Interviewer: This target, the C2H2-type domain-containing protein from Actinomycetes, poses a mixed chemical problem. Its site has nonpolar strand residues with an arginine among them, bordered by loops carrying prolines, glycines, a few charges and histidine. What does that ask of a small binder?

Designer: It has to cover greasy surface without leaving the target's charges unanswered. The structures and binding outcomes we discuss all come from a prediction model; none was measured in a laboratory.

Interviewer: Here are the two chains, the second a 64-residue minibinder.

Target: MAHTDSLGRVIDEATQWRRFAALLPPADAAGIVDCWDIGEQEAGLDRLVAGLLEHQVPISDTVRAEIAVAAEVWGIRTALAPGLGRCLGDHREDTGLRLIEHADTVPLPGSSVGTDTALADLLVVPWIACTRCGRVLARAHNREPWGDLSYHARHYVLFVPGRSTSTALFATDSAWGALTELRMSCVQA
Starting binder: MRVVQTFDGRFVFVYDDDGYLLRITEVPKHRDSARVELPDGTVVDLEFRDGRLVAVEAIPASEQ

Co-folded model of the target and the binder:
Amino acid sequence: MAHTDSLGRVIDEATQWRRFAALLPPADAAGIVDCWDIGEQEAGLDRLVAGLLEHQVPISDTVRAEIAVAAEVWGIRTALAPGLGRCLGDHREDTGLRLIEHADTVPLPGSSVGTDTALADLLVVPWIACTRCGRVLARAHNREPWGDLSYHARHYVLFVPGRSTSTALFATDSAWGALTELRMSCVQA
Amino acid sequence: MRVVQTFDGRFVFVYDDDGYLLRITEVPKHRDSARVELPDGTVVDLEFRDGRLVAVEAIPASEQ
Repeated sequence: MAHTDSLGRVIDEATQWRRFAALLPPADAAGIVDCWDIGEQEAGLDRLVAGLLEHQVPISDTVRAEIAVAAEVWGIRTALAPGLGRCLGDHREDTGLRLIEHADTVPLPGSSVGTDTALADLLVVPWIACTRCGRVLARAHNREPWGDLSYHARHYVLFVPGRSTSTALFATDSAWGALTELRMSCVQA
Repeated sequence: MRVVQTFDGRFVFVYDDDGYLLRITEVPKHRDSARVELPDGTVVDLEFRDGRLVAVEAIPASEQ
């Protein structure tokens, strides 16, 4: 499945999936590809992370962020997060991206909050940061009546902490586009 | 200003007095200190012991 980001760039999820599978030995990789082919992406991501842990495969911070976005898209972010966090890091390719697992909520940054109370009430969880440029990709959630965050993000938010005029909002179906924008904006750290 | 380290020890978050996020920085792996600059030019010196934050010093731009 291909996704178009806010700049018209195409994210080919099937191609990304094969890149994930290629992280593992051939027999495991075939199992990951099979999961995609039969529409079992949740099971495929579980098997991917389990395989990375079992075979002690180091992954770059970019790959970790990409797996996190895939888990978000396929609805298993919370379940996959502990295993993904335990995957070994590959320090040979430091891209500056960092997946953040235990961030507290922060208020929604930016001038768009000034008159729109629905946006002002969103609770923002920092998710993926770039250490080169300081930009942060976050999930924005509603607070449910019982106090918890909504299961699904209502938006993804790309911002520079402390700079209200740099905030960009992405729709709930645009997690890949948001990651792509973060990566492209961080090229010249 | 509030400066907190994440539970897993990997990051330091800097907040303003109103709770807005000013900066995220990664805890260094091979040294005991880090220096970060905030949007207003304030420099924050961080000191770690065994990967845990033990000291914070903020130096306003006017004192640099």

Interviewer: The first round is Glu26→Ser. On the binder's strand 3, Glu26 lies against the target's Arg98 and forms a salt bridge with it. Is the mutation expected to increase affinity for the target?

Designer: No; a decrease is expected, a plain one, so the starting design remains the current lead. The model gives no trustworthy pose for Ser26, so its contacts can't be read. The likely reason is charge: serine has none to pair with Arg98.

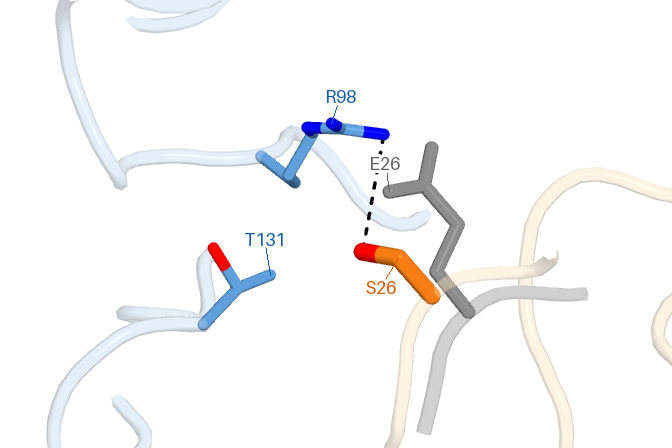
Glu26→Ser on the binder, old side chain gray and new one orange, with the target's Arg98 and Thr131 in blue. In every panel, a dashed line is a polar contact in that particular model; the text goes by what most predictions agree on, which may be fewer bonds.

Interviewer: Next is Gly19→Leu. Gly19 sits in a binder loop, just grazing the target's Val106 and Pro107. Does the variant retain less predicted affinity than the current lead?

Designer: Yes, it is predicted to retain much less, and the lead stands. No reliable placement emerges for Leu19. Size is the probable problem: leucine puts a bulky side chain where glycine had none.

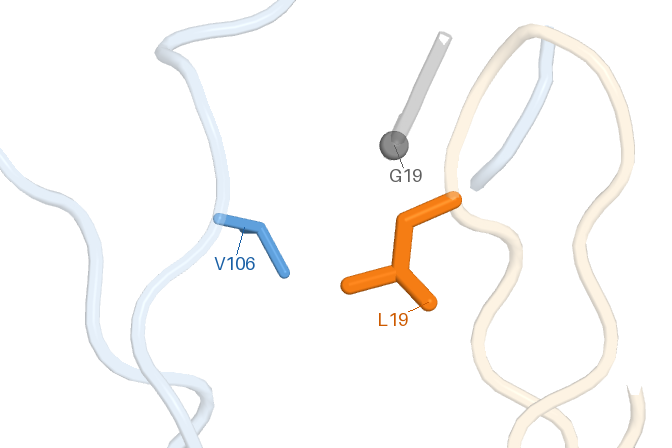
Gly19→Leu, laid onto the earlier design's pose, near the target's Val106.

Interviewer: Now four mutations together: Phe11→His, Phe13→Tyr, Arg23→Gln and Pro39→Arg. On strand 2, Phe11 covers the target's Arg98 and Ile100, while Phe13 meets Ile100, Ala103 and Pro126. Arg23, on strand 3, only skims Pro161, and Pro39, in a loop, rests on Gly162. Is this an improvement in predicted binding?

Designer: No, a large predicted regression, so nothing is carried forward. The interface isn't resolved with confidence. Histidine and tyrosine are more polar than phenylalanine, which may suit the nonpolar contacts less well, but the round can't say which mutation does the damage.

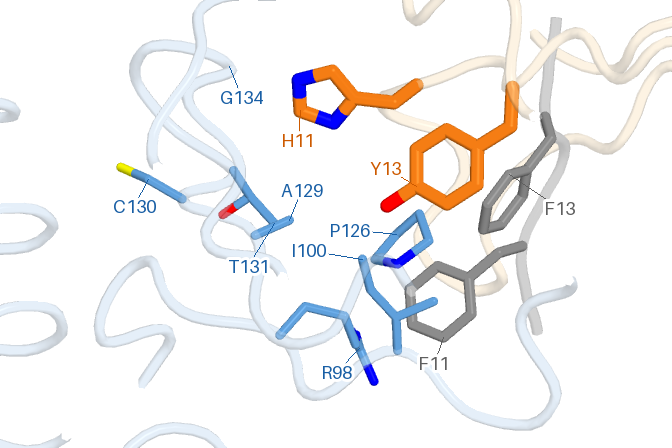
Phe11→His and Phe13→Tyr beside the target's Arg98, Ile100, Pro126 and Ala129.

Interviewer: Back to position 26, this time Glu26→Leu. The starting glutamate still has its salt bridge to the target's Arg98. Can a leucine there out-bind the current lead in the predictions?

Designer: No, it is predicted to fall short, plainly, and glutamate stays. Leu26 has no dependable pose. Like serine, leucine is uncharged, so the loss of a partner for Arg98 again seems the likeliest cause.

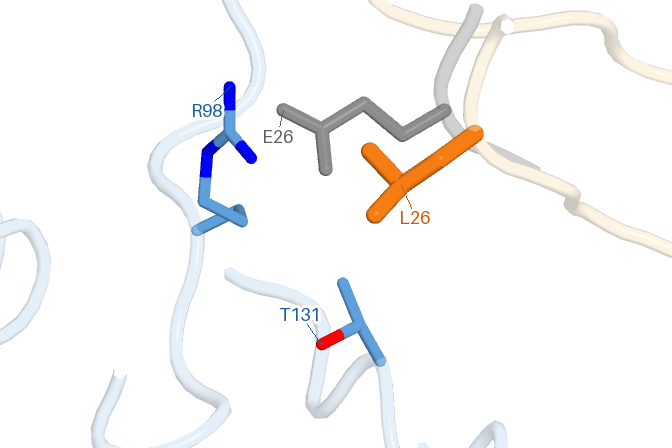
Glu26→Leu facing the target's Arg98 and Thr131.

Interviewer: Two positions along strand 3 is Ile24, resting against the target's Val136. The mutation is Ile24→Val. Is it expected to increase affinity?

Designer: No; a plain decrease is expected, and Ile24 is kept. Here the pose can be read: Val24 makes only slight contact with the target's Ile100 and Val136, although the binder's Phe11 gains a contact with Leu99. Valine is smaller than isoleucine, so it probably fills less of the nonpolar surface.

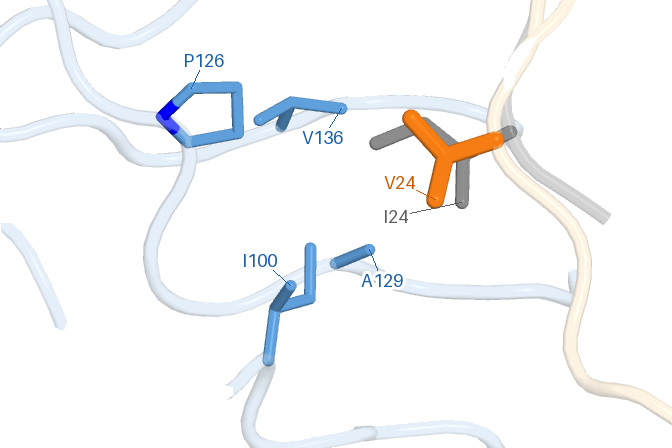
Ile24→Val near the target's Ile100, Pro126, Ala129 and Val136.

Interviewer: Pro39→Thr comes next. Pro39 is the loop residue resting on the target's Gly162. Does the threonine variant retain less predicted affinity than the current lead?

Designer: No, it is predicted to hold more, by a plain margin, and becomes the current lead. Thr39 still touches Gly162, reaches Arg163 as well, and its side chain hydrogen-bonds to the backbone of Gly162. That bond is the likely gain, since proline's side chain has no polar group to offer.

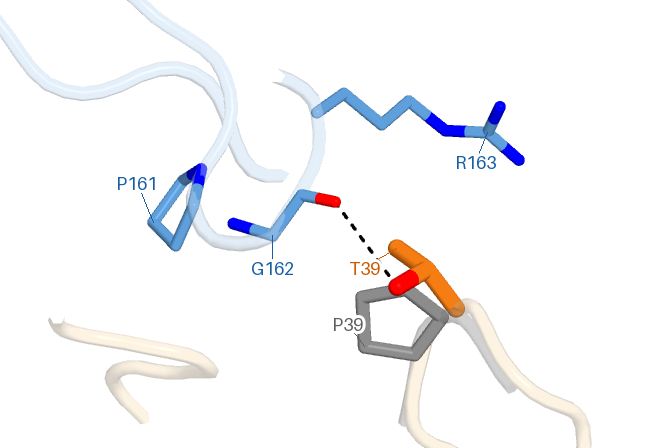
Pro39→Thr beside the target's Pro161, Gly162 and Arg163.

Interviewer: With Thr39 in place, four more: Tyr15→Val, Leu21→Glu, Arg23→Lys and Glu26→Arg. Tyr15 covers the target's Val106. Leu21, in a loop, lies against Phe159 and Pro161 while its backbone hydrogen-bonds to the backbone of Gly162. Arg23 lightly touches Pro161, and Glu26 holds Arg98. Is the variant an improvement in predicted binding?

Designer: No, a large predicted regression; the lead keeps all four original residues. The new contacts can't be trusted. Two changes look chemically awkward, a charged glutamate in a nonpolar spot and an arginine set toward the target's own Arg98, but their shares can't be separated.

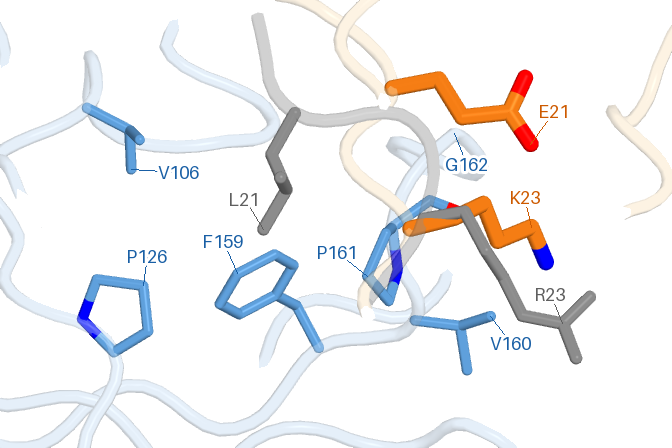
Leu21→Glu and Arg23→Lys, laid onto the earlier design's pose, near the target's Val106, Phe159, Pro161 and Gly162.

Interviewer: Then Ile24→Leu alone. In the current lead, Ile24 meets the target's Ile100 and Val136. Can leucine out-bind it, as predicted?

Designer: No, it is predicted to fall far short, and isoleucine stays. Leu24 gives up both contacts and sits against the target's Ala129 instead. Isoleucine and leucine are equally greasy and similar in size, so the difference in shape is the probable reason, at least in this version of the binder.

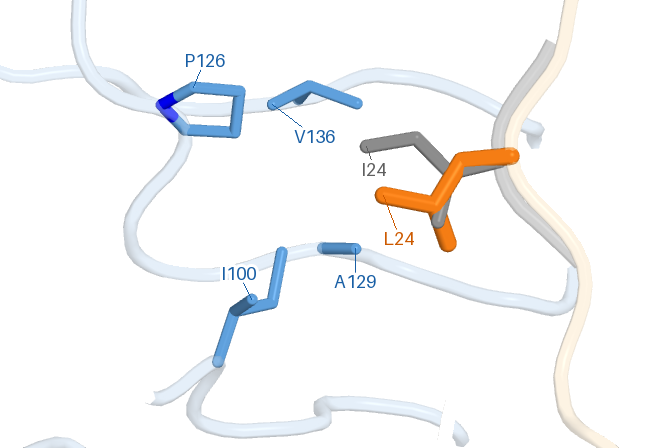
Ile24→Leu near the target's Ile100, Pro126, Ala129 and Val136.

Interviewer: Phe7→Lys moves to a loop near the start of the binder, where Phe7 has no lasting contact with the target. Is an increase in affinity expected?

Designer: Yes, a plain increase is expected, and Lys7 joins Thr39 in the current lead. The lysine makes a light contact with the target's His102. A charged, flexible side chain may suit this spot better than an aromatic ring without a partner, though so slight a contact explains little.

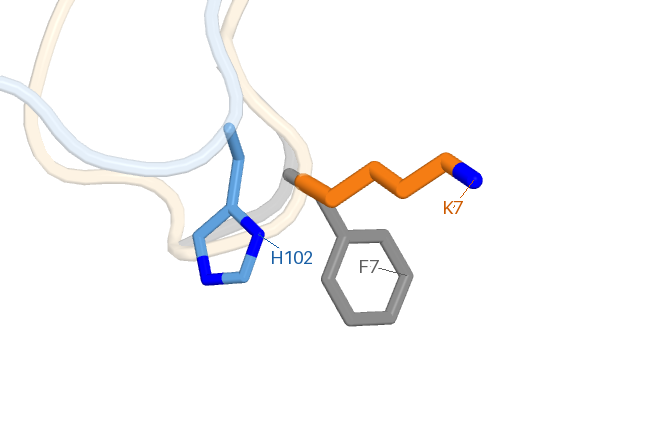
Phe7→Lys near the target's His102.

Interviewer: The next round combines Lys7→Arg, Tyr20→Leu, Arg23→Asp and Ile24→Leu. Lys7 brushes His102, Tyr20 lies on Pro107 from its loop, Arg23 skims Pro161, and Ile24 rests on Val136, all on the target. Does the variant retain less predicted affinity than the current lead?

Designer: Yes, it is predicted to retain far less, and none of the four is adopted. No pose is firm enough to show what replaced those contacts. Losing tyrosine's aromatic ring beside Pro107 could matter, and Ile24→Leu already did badly alone, but the blame can't be divided.

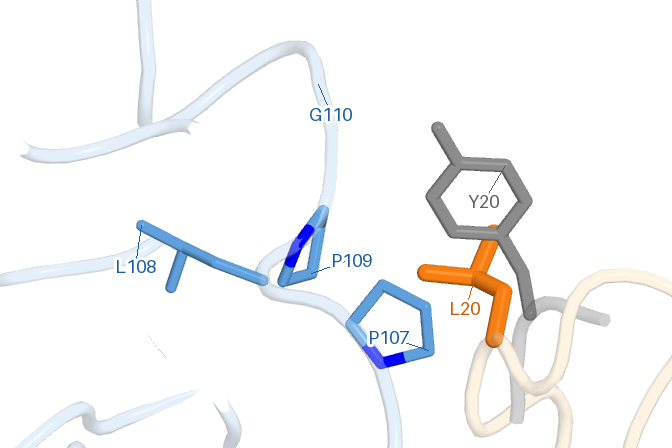
Tyr20→Leu beside the target's Pro107, Leu108, Pro109 and Gly110.

Interviewer: Ser62→Asp is near the binder's far end, in a loop with no steady contact with the target. Does it represent an improvement in predicted binding?

Designer: No; predicted binding is neither better nor worse, and the lead keeps Ser62. Asp62 also lacks a steady target contact, which fits the flat result. Elsewhere Lys7 settles more fully against the target's His102, with no visible benefit to the ranking.

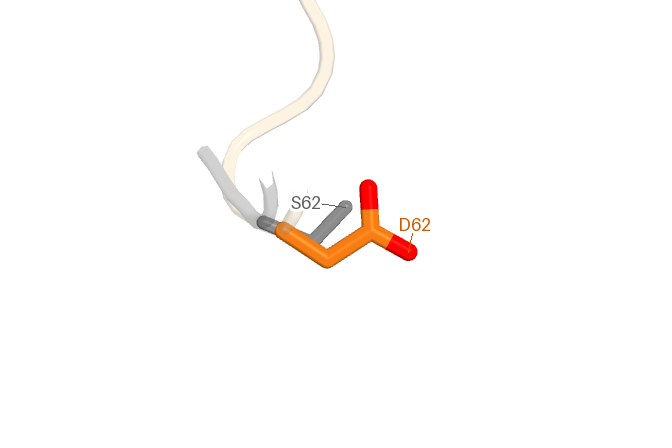
Ser62→Asp, with no target residue close enough to be drawn.

Interviewer: Another set of four: Asp8→Asn, Leu21→Arg, Leu22→Ala and Glu26→Phe. Asp8 touches the target's His102 but sits near Glu101, a like charge. Leu21 covers Phe159 and Pro161 and has its backbone bond to Gly162; Leu22 grazes Pro161 and Gly162; Glu26 pairs with Arg98. Can this variant out-bind the current lead in the predictions?

Designer: No, it is predicted to fall far short, so the lead is unchanged. Its interface is too uncertain to read. Asp8→Asn removes a like-charge clash, yet any benefit is hidden. A charged arginine in Leu21's nonpolar setting and the loss of Glu26's charge are plausible costs, not isolated ones.

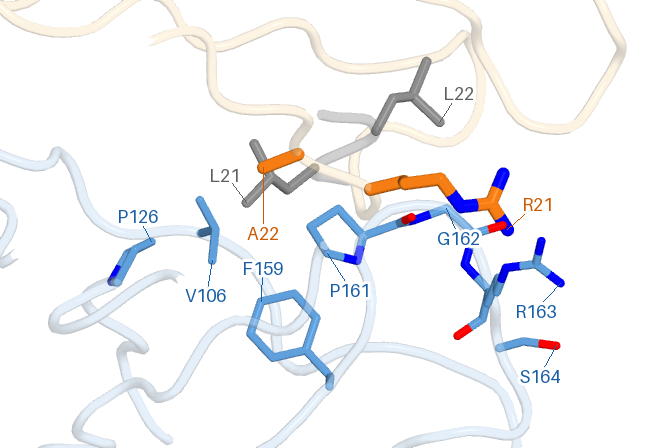
Leu21→Arg and Leu22→Ala, laid onto the earlier design's pose, near the target's Phe159, Pro161, Gly162 and Arg163.

Interviewer: Now Phe13→Arg, Tyr20→Arg, Leu22→Arg and Glu26→Leu. Phe13 covers the target's Ile100, Ala103 and Pro126, Tyr20 lies on Pro107, Leu22 skims Pro161 and Gly162, and Glu26 bridges to Arg98. Is this expected to increase affinity?

Designer: No; a large decrease is expected, and all four original residues remain. Again there is no believable pose. The set places three positive charges at largely nonpolar contacts, a likely burden, while removing the negative one that answers Arg98. Which change costs most is unknown.

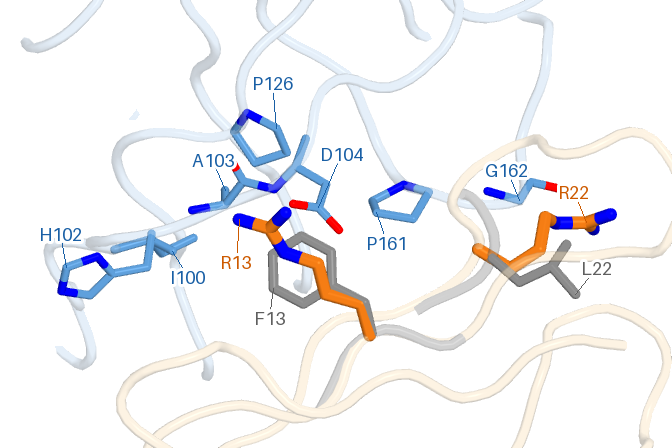
Phe13→Arg and Leu22→Arg, laid onto the earlier design's pose, near the target's Ile100, Ala103, Pro126 and Pro161.

Interviewer: Ile24→Leu returns, with Lys29→Arg, Val36→Leu and Ala55→Ser. Ile24 rests on the target's Val136; the other three have no steady target contact. Does the variant retain less predicted affinity than the current lead?

Designer: No, it is predicted to hold more, plainly, and all four mutations enter the lead. Leu24 now lies against the target's Ile100, and Lys7 sits more fully on His102. On the other side of the ledger, Arg29 comes near Arg98, a like charge, and Arg10 loses its side-chain hydrogen bond to the backbone of Leu99. These mixed contacts don't settle the reason, and the gain belongs to the set.

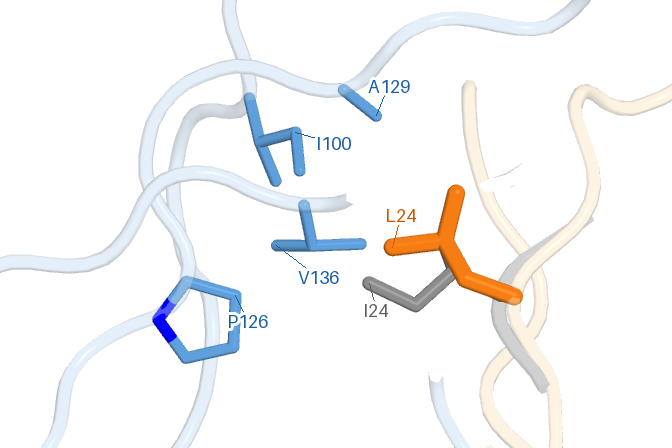
Ile24→Leu near the target's Ile100, Pro126, Ala129 and Val136.

Interviewer: Position 26 again, with Glu26→Asp. The glutamate still contacts the target's Arg98 and forms the salt bridge. Is aspartate an improvement in predicted binding?

Designer: No, a plain predicted regression, so Glu26 stays. Asp26 keeps both the contact and the salt bridge, so charge alone doesn't explain the result. Aspartate's shorter side chain may fit less well. Elsewhere, Thr6 loses its contact with the target's His102.

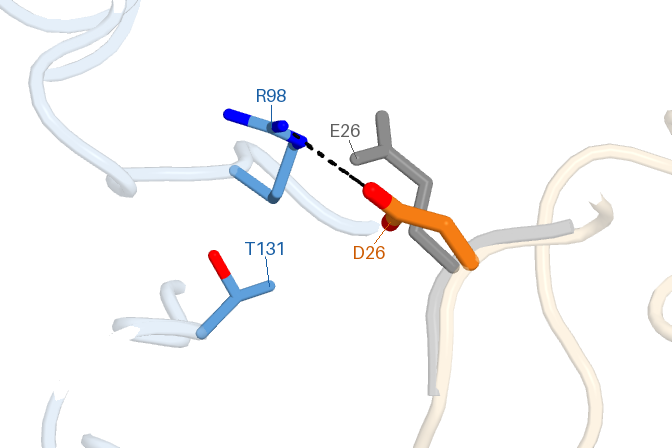
Glu26→Asp facing the target's Arg98 and Thr131.

Interviewer: Where does that leave the design?

Designer: The current lead is the overall best, predicted to bind far better than the starting design. It carries Phe7→Lys, Ile24→Leu, Lys29→Arg, Val36→Leu, Pro39→Thr and Ala55→Ser.

Final binder: MRVVQTKDGRFVFVYDDDGYLLRLTEVPRHRDSARLELTDGTVVDLEFRDGRLVSVEAIPASEQ

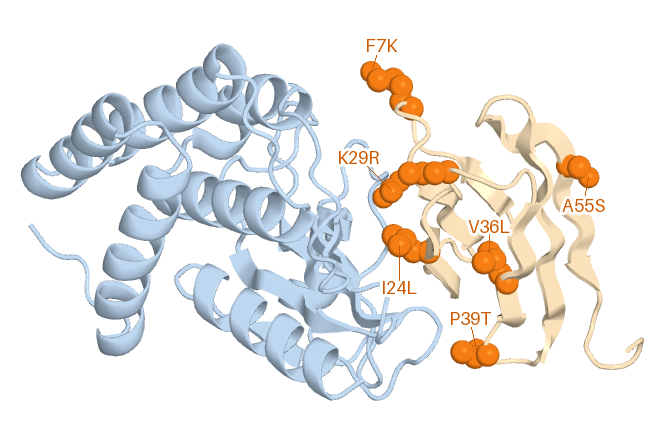
The whole final complex, target pale blue and binder pale orange, with side chains that differ from the start shown as orange spheres.

Interviewer: So what does this target want from a binder?

Designer: The predictions favor a nonpolar, partly aromatic core. Phe11 and Phe13 cover the target's Arg98, Ile100, Ala103 and Pro126; Tyr15 and Tyr20 meet Val106 and Pro107; Leu21 covers Phe159 and Pro161. Polar or charged replacements in this group came only in failing sets, so keeping the originals is sensible, but no single position is proven.

The clearest lesson is Glu26 opposite the target's Arg98. Serine, leucine and aspartate each lower predicted binding alone, so the position appears to want glutamate's length as well as its negative charge. At position 39, a small side chain that can hydrogen-bond to Gly162's backbone is favored: threonine improves on proline. Lysine is favored over phenylalanine at position 7, near His102.

Position 24 needs a nonpolar side chain matched to its surroundings. Valine falls short, and leucine fails alone yet belongs to a later set that succeeds, so the rest of the design should be weighed with it. Avoid bulk at Gly19, where leucine is predicted to be very costly, and be wary of placing positive charge near Arg98 or among the greasy contacts.